The target is a DUF5640 domain-containing protein from Bacillus, possibly a single domain of it, with the sequence: MRFHKLLLASIFTLVLLAGCSSDSSKVVGEWVDQFGVMTFEFKKDGAYTLDSGYGGNEGTYEVDGKNLTLNFNDQTLKFAYNFNGDKLELKGEGDVQPIVLTKVE

Its site combines strands bearing many hydrophobic side chains with loops that present aromatic and acidic ones. The binder is an antibody Fv, which starts as: VH: QVQLVQSGAEVKKPGSSVKVSCKASGGTFSSSFFIWVRQAPGQGLEWMGRILPIILFPNYAQKFQGRVTITADKSTTTAYMELSSLRSEDTAVYYCARQPYSEALSGLKDWGQGTLVTVSS VL: DIQMTQSPSTLSASVGDRVTITCRASQSALYGLAWYQQKPGKAPKLLIYKASTLESGVPSRFSGSGSGTEFTLTISSLQPDDFATYYCQQNGKNPSTFGQGTKLEIK

Predicted starting complex, target first:
């Protein structure tokens, strides 16, 4: 029982460490888009919130080295991400322009 | 150059729901706000809400909160507005309109042709 | 919410006249104001945005001015095609709101 739980925790920790590389750590925090329409918060526990001043949504997110994925209400949104200086760019599939996020300090 | 084509007129009974579609062409769907505006016969324009399809997050006017649902489907480049618990005062022409995400305060540049929804018993 | 009040509600004018329609906001909308023209049975058409920016393809006889709480739409020399209903819209704050409209009629 204890060895089995430690083995599962180790496997889960290794997956989290692989998924929590420098990119996962960089995403954590509060970000505002380039037009001031949206505020994202990406939490250490894999939760996110989005606020627009008249309401928000919340769910979970994942970062896998290529994509940042949002999961909420039975929906999944996948973005190719790129860190450009102090900005985080999220580009949806088929979109011409990214969402450009600046971290709130 | 962006065209918005809406679904056809509907006649509904009180207490039912209506879902109006807005098909966009012109290649900028997910990076545009889609706004829903209605106009009752002989009345002015009334802003209902908006969606930005890139993140699928709608905003609603307080008057419609709880009765309106605005959605978007990127694969069909179609926005939707669903209004529930219909009453006779919901009889109106329902418009979809488009504002580019990148042009702050640009106004509603493109409009659909409108969809008449009549609520009667 | 910002309430938008247009004046006058109805305006009678002749071809060639200079006309002015005023829109007042209950609180500042900064420069977030647009003007629309609507003819019967048709969707509204954007004329002016950001208070004074003319939309592409709109005749130069249309102009807009103002900021904060008071805005105007001016038609410098009225043409037959300009008889319509005009709406202002603030989009400076959520939720966006429209004025009640001004009907421009032939005298």
């Amino acid at each position: 029982m204890r060895f089995h739980k430690l083995l599962l925790a180790s496997i889960f920790t290794l997956v989290l460490l692989a998924g929590c590389s420098s990119d996962s750590s960089k995403v954590v925090g509060e970000w505002v888009d380039q037009f001031g329409v949206m505020t994202f918060e990406f939490k250490k526990d894999g939760a996110y919130t989005l606020d627009s001043g008249y309401g928000g949504n919340e769910g979970t997110y994942e970062v896998d080295g290529k994509n940042l994925t949002l999961n909420f209400n039975d929906q999944t949104l996948k973005f190719a991400y790129n860190f450009n200086g102090d900005k985080l760019e999220l580009k949806g599939e088929g979109d011409v322009q990214p969402i450009v996020l600046t971290k709130v300090e | 150059q962006v065209q918005l084509v809406q679904s056809g007129a509907e006649v509904k009974k009180p207490g039912s729901s209506v879902k109006v579609s807005c098909k966009a062409s012109g290649g900028t769907f997910s990076s545009s706000f889609f706004i829903w505006v209605r106009q009752a016969p002989g009345q002015g324009l009334e802003w209902m809400g908006r969606i930005l399809p890139i993140i699928l997050f709608p905003n609603y006017a307080q008057k419609f909160q709880g009765r309106v649902t605005i959605t978007a489907d990127k694969s069909t480049t179609t926005a939707y507005m669903e209004l529930s618990s219909l009453r006779s005062e919901d009889t109106a022409v329902y418009y979809c309109a488009r504002q580019p995400y990148s042009e702050a305060l640009s106004g509603l540049k493109d409009w659909g042709q409108g969809t008449l929804v009549t609520v009667s018993s | 919410d910002i309430q938008m009040t247009q004046s006058p509600s109805t305006l009678s004018a002749s071809v060639g006249d200079r006309v002015t329609i005023t829109c007042r906001a209950s609180q500042s909308a900064l420069y977030g104001l647009a003007w629309y023209q609507q003819k019967p049975g048709k969707a509204p058409k954007l004329l002016i945005y950001k208070a004074s920016t003319l939309e592409s393809g709109v005749p130069s006889r249309f102009s807009g001015s103002g900021s904060g709480t008071e805005f105007t739409l001016t038609i410098s020399s009225l043409q037959p095609d300009d008889f319509a209903t005009y709406y202002c819209q603030q989009n400076g704050k959520n939720p966006s709101t429209f004025g009640q409209g001004t009907k421009l009629e032939i005298k």

All structures and binding outcomes described here are computed predictions, and none has been measured. Numbering is sequential along each chain. Binder residues are marked VH or VL, and unmarked residues belong to the target. Each variant is built on, and compared with, the best design so far, called the parent.

The binder is first changed by VH Leu108Phe, at a CDR-H3 position with no stable target contact. What follows for predicted binding is enhancement, and the mutation is kept. The phenylalanine makes no stable contact either, so the interface does not explain the gain.

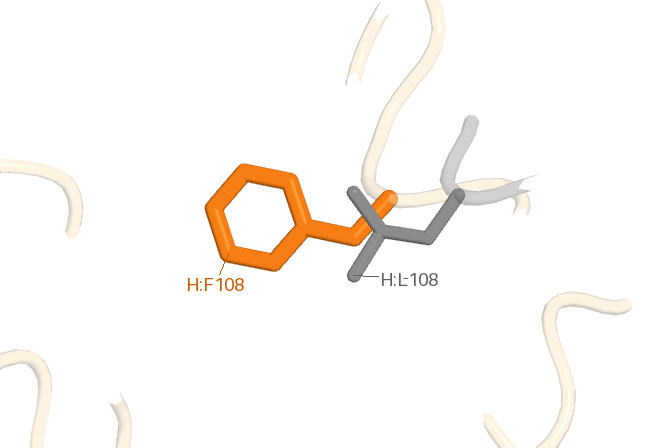
VH Leu108Phe, with the old side chain gray and the new one orange; target residues, blue in close-ups, are here too distant to be drawn. Only one of the repeated predictions is pictured each time, with dashes for its possible hydrogen bonds; only those that persist from model to model count as bonds in the text.

VH Ile54Ala shortens a CDR-H2 side chain that rests against target Asp95 and Ile99. Predicted engagement is reduced relative to the parent. Alanine only grazes Phe79 and Asp95, which suggests that the bulk of isoleucine is needed to reach the hydrophobic surface at Ile99.

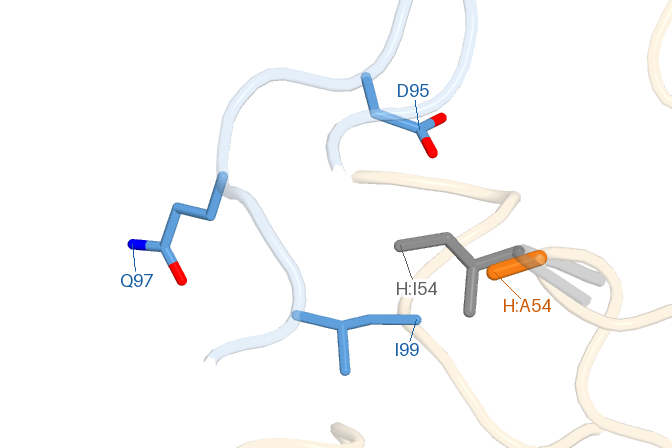
VH Ile54Ala with target Asp95, Gln97 and Ile99.

VH Phe57Gln replaces a CDR-H2 ring lying across target Leu50, Ser52, Gly56 and Asn57. We would expect this variant to bind more strongly, and it becomes the parent. Glutamine retains Leu50 and Asn57, reaches Phe72 and hydrogen-bonds to Tyr48. This partly polar patch probably suits a side chain that can both pack and form hydrogen bonds.

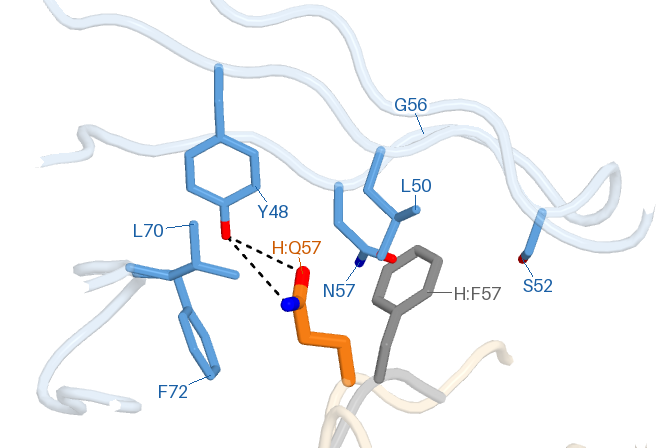
VH Phe57Gln with target Tyr48, Leu50, Asn57 and Phe72.

VH Ser102Ile alters a CDR-H3 residue that sits against target Phe35. The predicted consequence is severe impairment. Isoleucine meets the same ring and gains no other partner. The contacts do not account for the loss, although a large, branched side chain may fit poorly here.

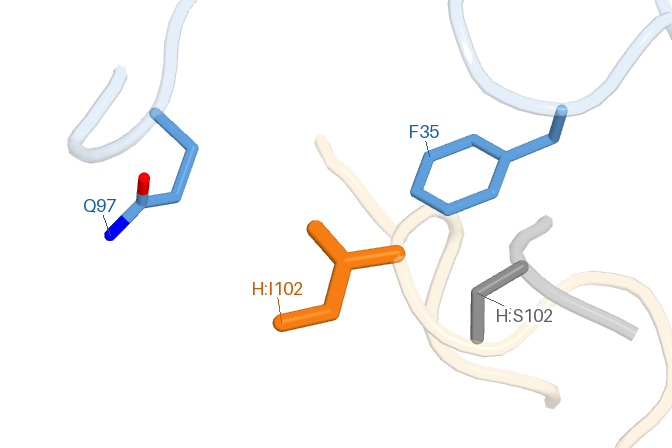
VH Ser102Ile with target Phe35 and Gln97.

VH Asn59Met removes a CDR-H2 amide that hydrogen-bonds to target Ser52 and touches Tyr54. Modelled engagement is greatly reduced. Methionine keeps Tyr54 but loses the hydrogen bond, while VH Gln57 loses Tyr48 and Phe72. The asparagine may therefore help to position its loop as well as holding Ser52.

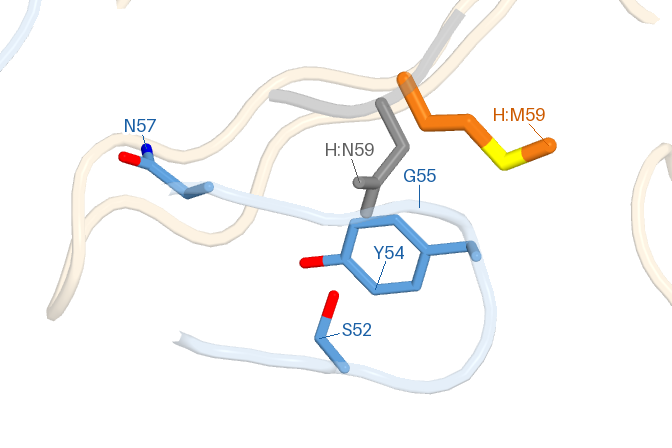
VH Asn59Met with target Ser52, Tyr54, Gly55 and Asn57.

VH Tyr101Arg replaces a CDR-H3 tyrosine that hydrogen-bonds to target Asp33 and nestles among Asp33, Phe35, Val37 and Met38. Binding is expected to be far weaker than the parent's. Arginine forms a salt bridge with Asp33 and keeps the other three partners, but VH Asn59 and VL Asn94 both lose hydrogen bonds to Ser52. A charge pair apparently cannot substitute for the ring in such hydrophobic surroundings.

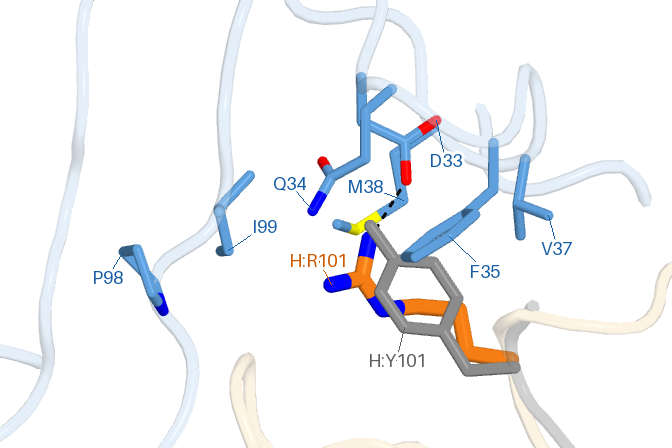
VH Tyr101Arg with target Asp33, Phe35, Val37 and Met38.

The binder is next changed by VH Ile55Phe/Ala104Pro together with VL Asn94Val. In the parent, VH Ile55 in CDR-H2 contacts target Met38, and VH Ala104 in CDR-H3 just brushes Val37. VL Asn94 in CDR-L3 lies against Gly53 and Tyr54, hydrogen-bonding to Tyr54 and the Ser52 backbone. What follows is a predicted enhancement, and all three mutations are carried forward.

VH Phe55 now sits among Phe40, Leu50, Phe79 and Ile99, with a backbone hydrogen bond to Asn57. VH Pro104 covers Phe35 and Val37, and VL Val94 keeps Tyr54 without the hydrogen bonds. Nearby, VH Phe33 and VH Gln57 gain Met38 and VH Leu56 gains Phe72, while VH Gln57 gives up Tyr48 and Phe72. Broader hydrophobic packing plausibly outweighs the lost polar contacts, though no single mutation can be credited.

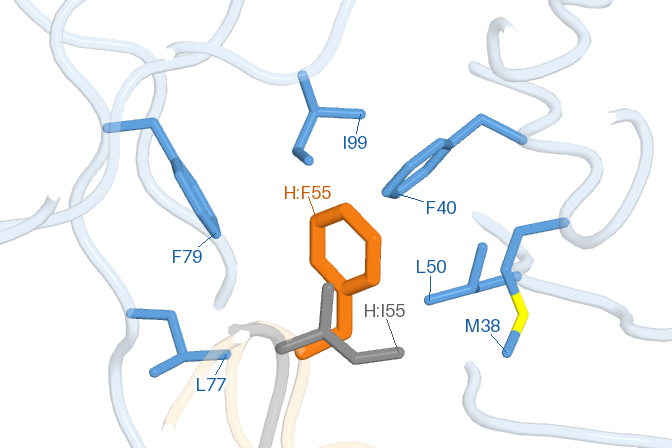
VH Ile55Phe with target Met38, Phe40, Leu50, Phe79 and Ile99.

VH Ser102Thr adds a methyl group to the serine beside target Phe35. Predicted engagement falls below the parent's. Threonine still contacts only Phe35, leaving the cause unclear, but a smaller penalty than isoleucine's would fit limited room in this setting.

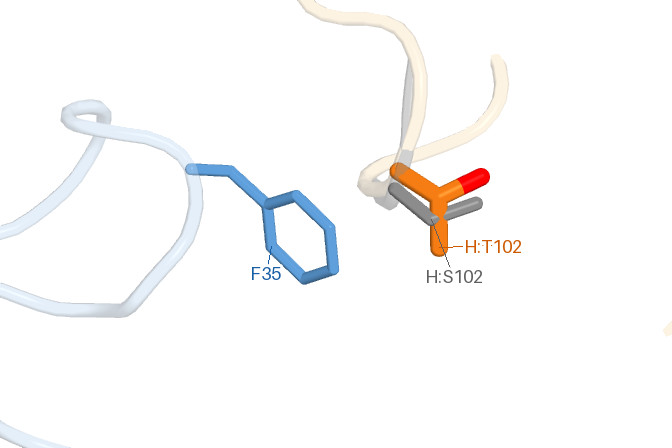
VH Ser102Thr with target Phe35.

VH Leu56Phe/Tyr101Arg is combined with VL Pro95Leu. VH Leu56 contacts target Phe72 and Leu77 and makes a backbone hydrogen bond to Asn57. VH Tyr101 bonds to Asp33 amid Phe35, Val37 and Ile99, and VL Pro95 rests on Tyr54. We would expect much weaker binding. The variant cannot be placed reliably on the target, so its contacts are unknown. The arginine, already harmful alone, is a likely contributor.

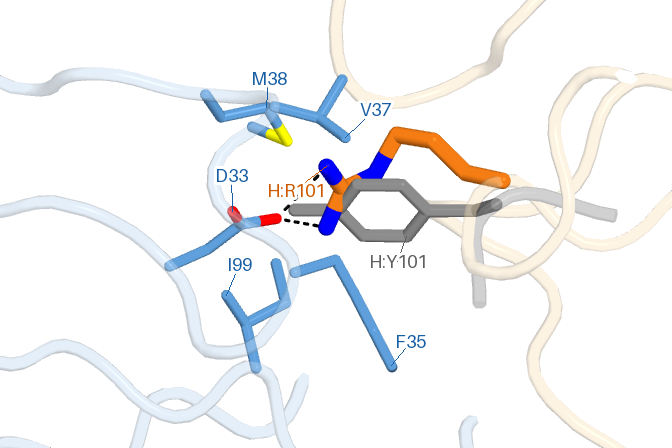
VH Tyr101Arg with target Asp33, Phe35, Val37 and Ile99.

VH Tyr101Trp exchanges the same tyrosine, with its Asp33 hydrogen bond and hydrophobic neighbours, for a larger aromatic residue. Severe impairment is predicted, again without a dependable model of the complex. Tryptophan is bulkier and lacks the hydroxyl, so the position seems to require more than aromatic character.

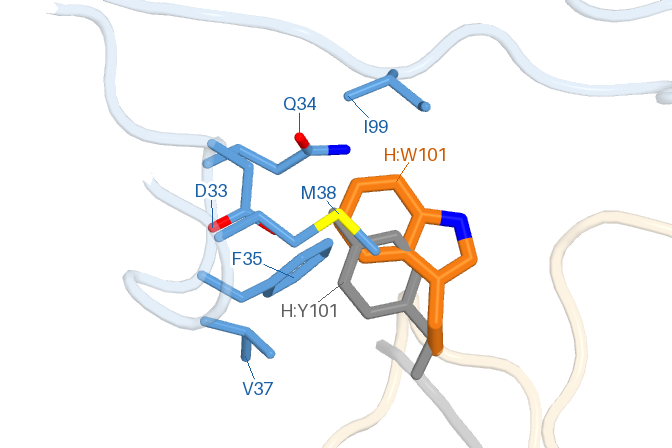
VH Tyr101Trp with target Asp33, Phe35, Val37 and Ile99.

VH Gln57His replaces a glutamine that now contacts target Met38, Leu50 and Gly56, and hydrogen-bonds to Asn57 and the backbones of Gly55 and Asn57. Modelled engagement is comparable to the parent's, and the mutation is not adopted. Histidine keeps the packing, adds Asp51 and bonds to Ser52 instead, apparently an even exchange of polar partners.

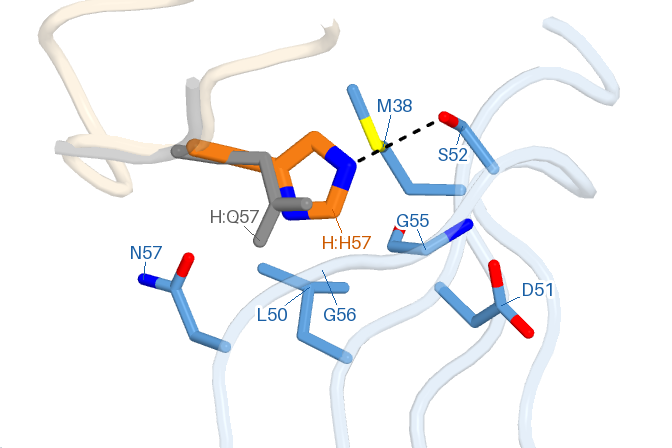
VH Gln57His with target Met38, Leu50, Asp51, Ser52 and Asn57.

VL Thr53Ile changes a CDR-L2 residue with no persistent target contact. Binding is expected to be on par with that of the parent, which is retained. Isoleucine also finds no partner, consistent with a position outside the interface.

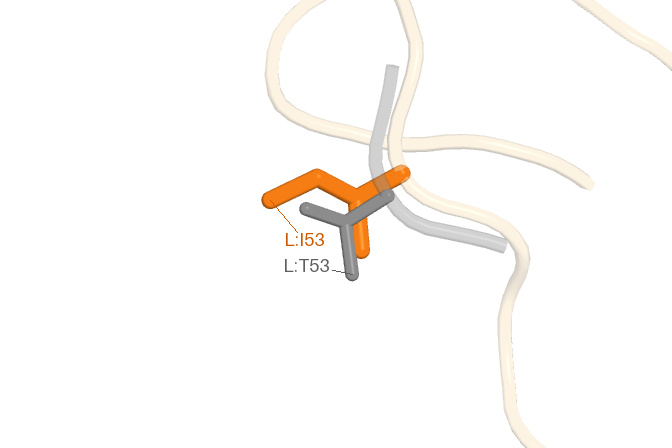
VL Thr53Ile, with no target residue near enough to be drawn.

VH Asn59Leu swaps the amide bonded to target Ser52 for a nonpolar group of similar size. What follows for predicted binding is impairment. Leucine leans on Tyr54 but cannot make the bond; VH Phe55 also loses its backbone bond to Asn57, and VH Gln57 loses Met38. As with methionine, removing the amide appears to unsettle neighbouring CDR-H2 contacts.

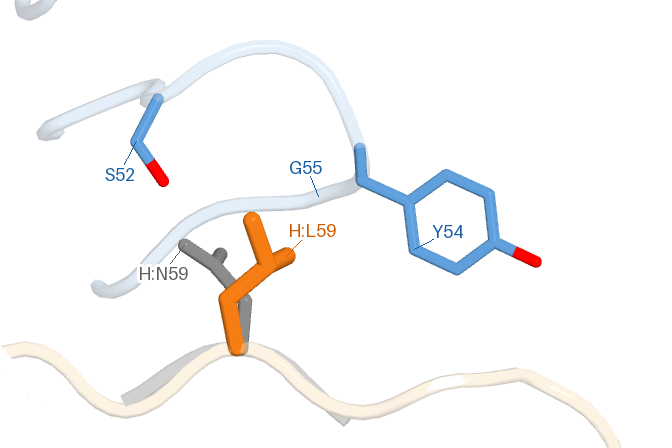
VH Asn59Leu with target Ser52, Tyr54 and Gly55.

VH Ile54Leu/Pro104Val is paired with VL Pro95Leu. VH Ile54 touches target Ile99, VH Pro104 touches Phe35 and Val37, and VL Pro95 touches Tyr54. Predicted engagement is sharply reduced. VH Leu54 adds Phe79 and VL Leu95 keeps Tyr54, but VH Val104 loses Phe35 and VH Tyr101 no longer packs against Asp33. New Ser52 contacts from VH Gln57 and VL Val94 do not compensate. Removing two prolines may loosen both CDR3 loops, although the three effects cannot be separated.

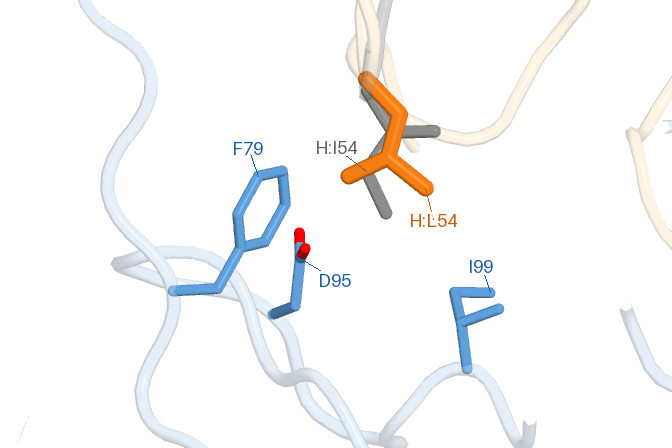
VH Ile54Leu with target Phe79, Asp95 and Ile99.

VH Arg50Ile/Asn59Arg with VL Pro95Arg alters three residues facing one target loop. VH Arg50 lightly touches Ser52, VH Asn59 hydrogen-bonds to it, and VL Pro95 lies on Tyr54. We would expect far weaker binding than the parent's. VH Ile50 meets Tyr54 and VH Arg59 meets Tyr54 and Gly55, but the Ser52 bond is gone and VL Arg95 has no lasting contact.

Elsewhere, VH Phe33 and VH Gln99 gain Tyr54, VH Phe33 and VH Leu52 lose Met38, and VH Phe55 gains Leu77 while losing its bond to Asn57. This suggests a broad shift of the interface that cannot be assigned to one mutation.

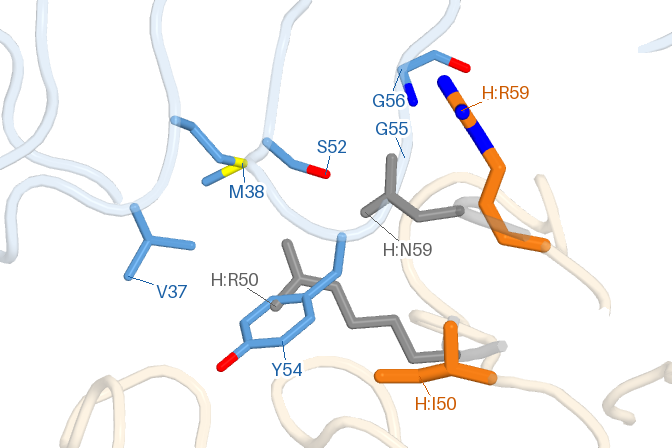
VH Arg50Ile/Asn59Arg with target Met38, Ser52, Tyr54 and Gly55.

VH Ser102Ala removes the hydroxyl from the serine against target Phe35. No net effect on binding is predicted, and the parent stands. Alanine preserves the contact, implying that the hydroxyl contributes little.

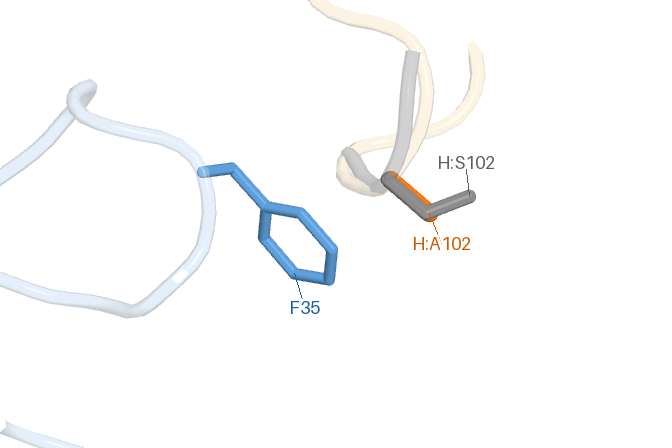
VH Ser102Ala with target Phe35.

VH Gln57His/Pro58Ile/Ser102Thr spans two loops. VH Gln57 contacts target Met38, Leu50 and Gly56 and bonds to Gly55 and Asn57, VH Pro58 skims Asn57, and VH Ser102 adjoins Phe35. Predicted engagement is improved relative to the parent, and all three mutations are kept.

VH His57 packs against Met38, Leu50, Asp51, Ser52 and Gly56, and hydrogen-bonds to both Ser52 and Asn57. VH Ile58 still only skims Asn57, VH Thr102 stays on Phe35, and VH Leu56 gains Gln75. Alone, the histidine was neutral and the threonine unfavourable, so the gain seems to depend on VH Ile58 or on the combination. Replacing the proline may let CDR-H2 settle differently, but no variant isolates that change.

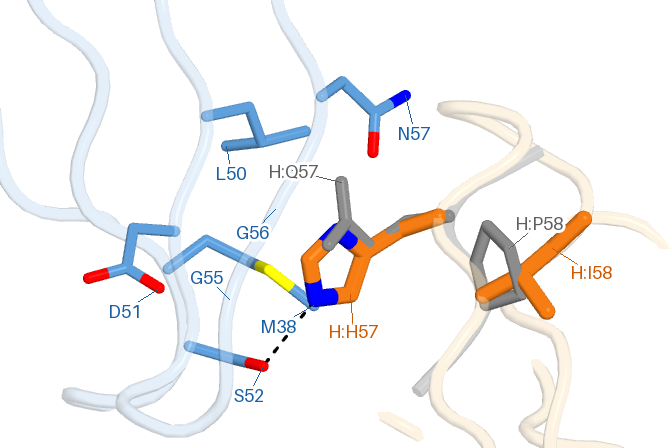
VH Gln57His/Pro58Ile with target Met38, Leu50, Ser52 and Asn57.

This variant is the best design overall, with a confidently modelled interface and predicted binding far better than the starting design's. It carries VH Ile55Phe/Phe57His/Pro58Ile/Ser102Thr/Ala104Pro/Leu108Phe and VL Asn94Val, giving: VH: QVQLVQSGAEVKKPGSSVKVSCKASGGTFSSSFFIWVRQAPGQGLEWMGRILPIFLHINYAQKFQGRVTITADKSTTTAYMELSSLRSEDTAVYYCARQPYTEPLSGFKDWGQGTLVTVSS VL: DIQMTQSPSTLSASVGDRVTITCRASQSALYGLAWYQQKPGKAPKLLIYKASTLESGVPSRFSGSGSGTEFTLTISSLQPDDFATYYCQQNGKVPSTFGQGTKLEIK

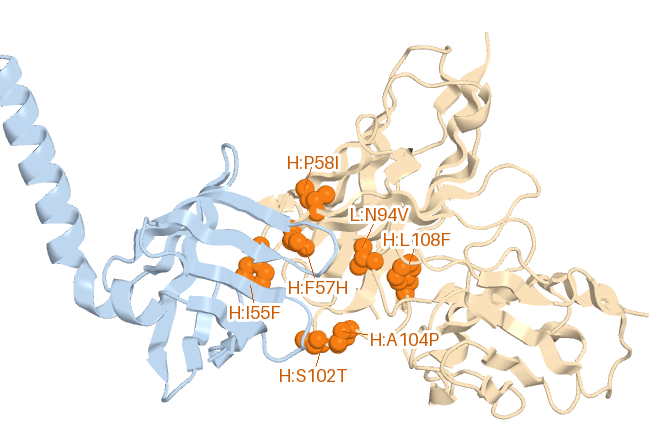
The final complex, with the target pale blue, the binder pale orange and side chains that differ from the start as orange spheres.

The predictions favour a binder that covers the target's hydrophobic strands while satisfying the polar groups beside them. CDR-H2 supplies much of the packing, with VH Ile54 on Ile99, VH Phe55 among Phe40, Leu50, Phe79 and Ile99, and VH Leu56 on Gln75 and Leu77. VH position 57 prefers a side chain that also hydrogen-bonds, glutamine or histidine, and VH position 59 prefers asparagine directed at Ser52. In CDR-H3, VH Tyr101 joins a bond to Asp33 with packing on Phe35 and Val37, which VH Pro104 also covers. VL Val94 and VL Pro95 offer Tyr54 a compact nonpolar surface, while VH Ser30 and VH Lys74, neither of them varied, provide polar partners for Asp95.

The predictions disfavour arginine or tryptophan at VH position 101, nonpolar replacements for VH Asn59, and shortening VH Ile54 to alanine. VH position 102 is best kept small: serine and alanine are equivalent, threonine appears in an improved design only alongside other changes, and isoleucine is strongly penalised. Every variant replacing VL Pro95 is predicted to bind far worse, so retaining it is prudent, although it was never changed alone.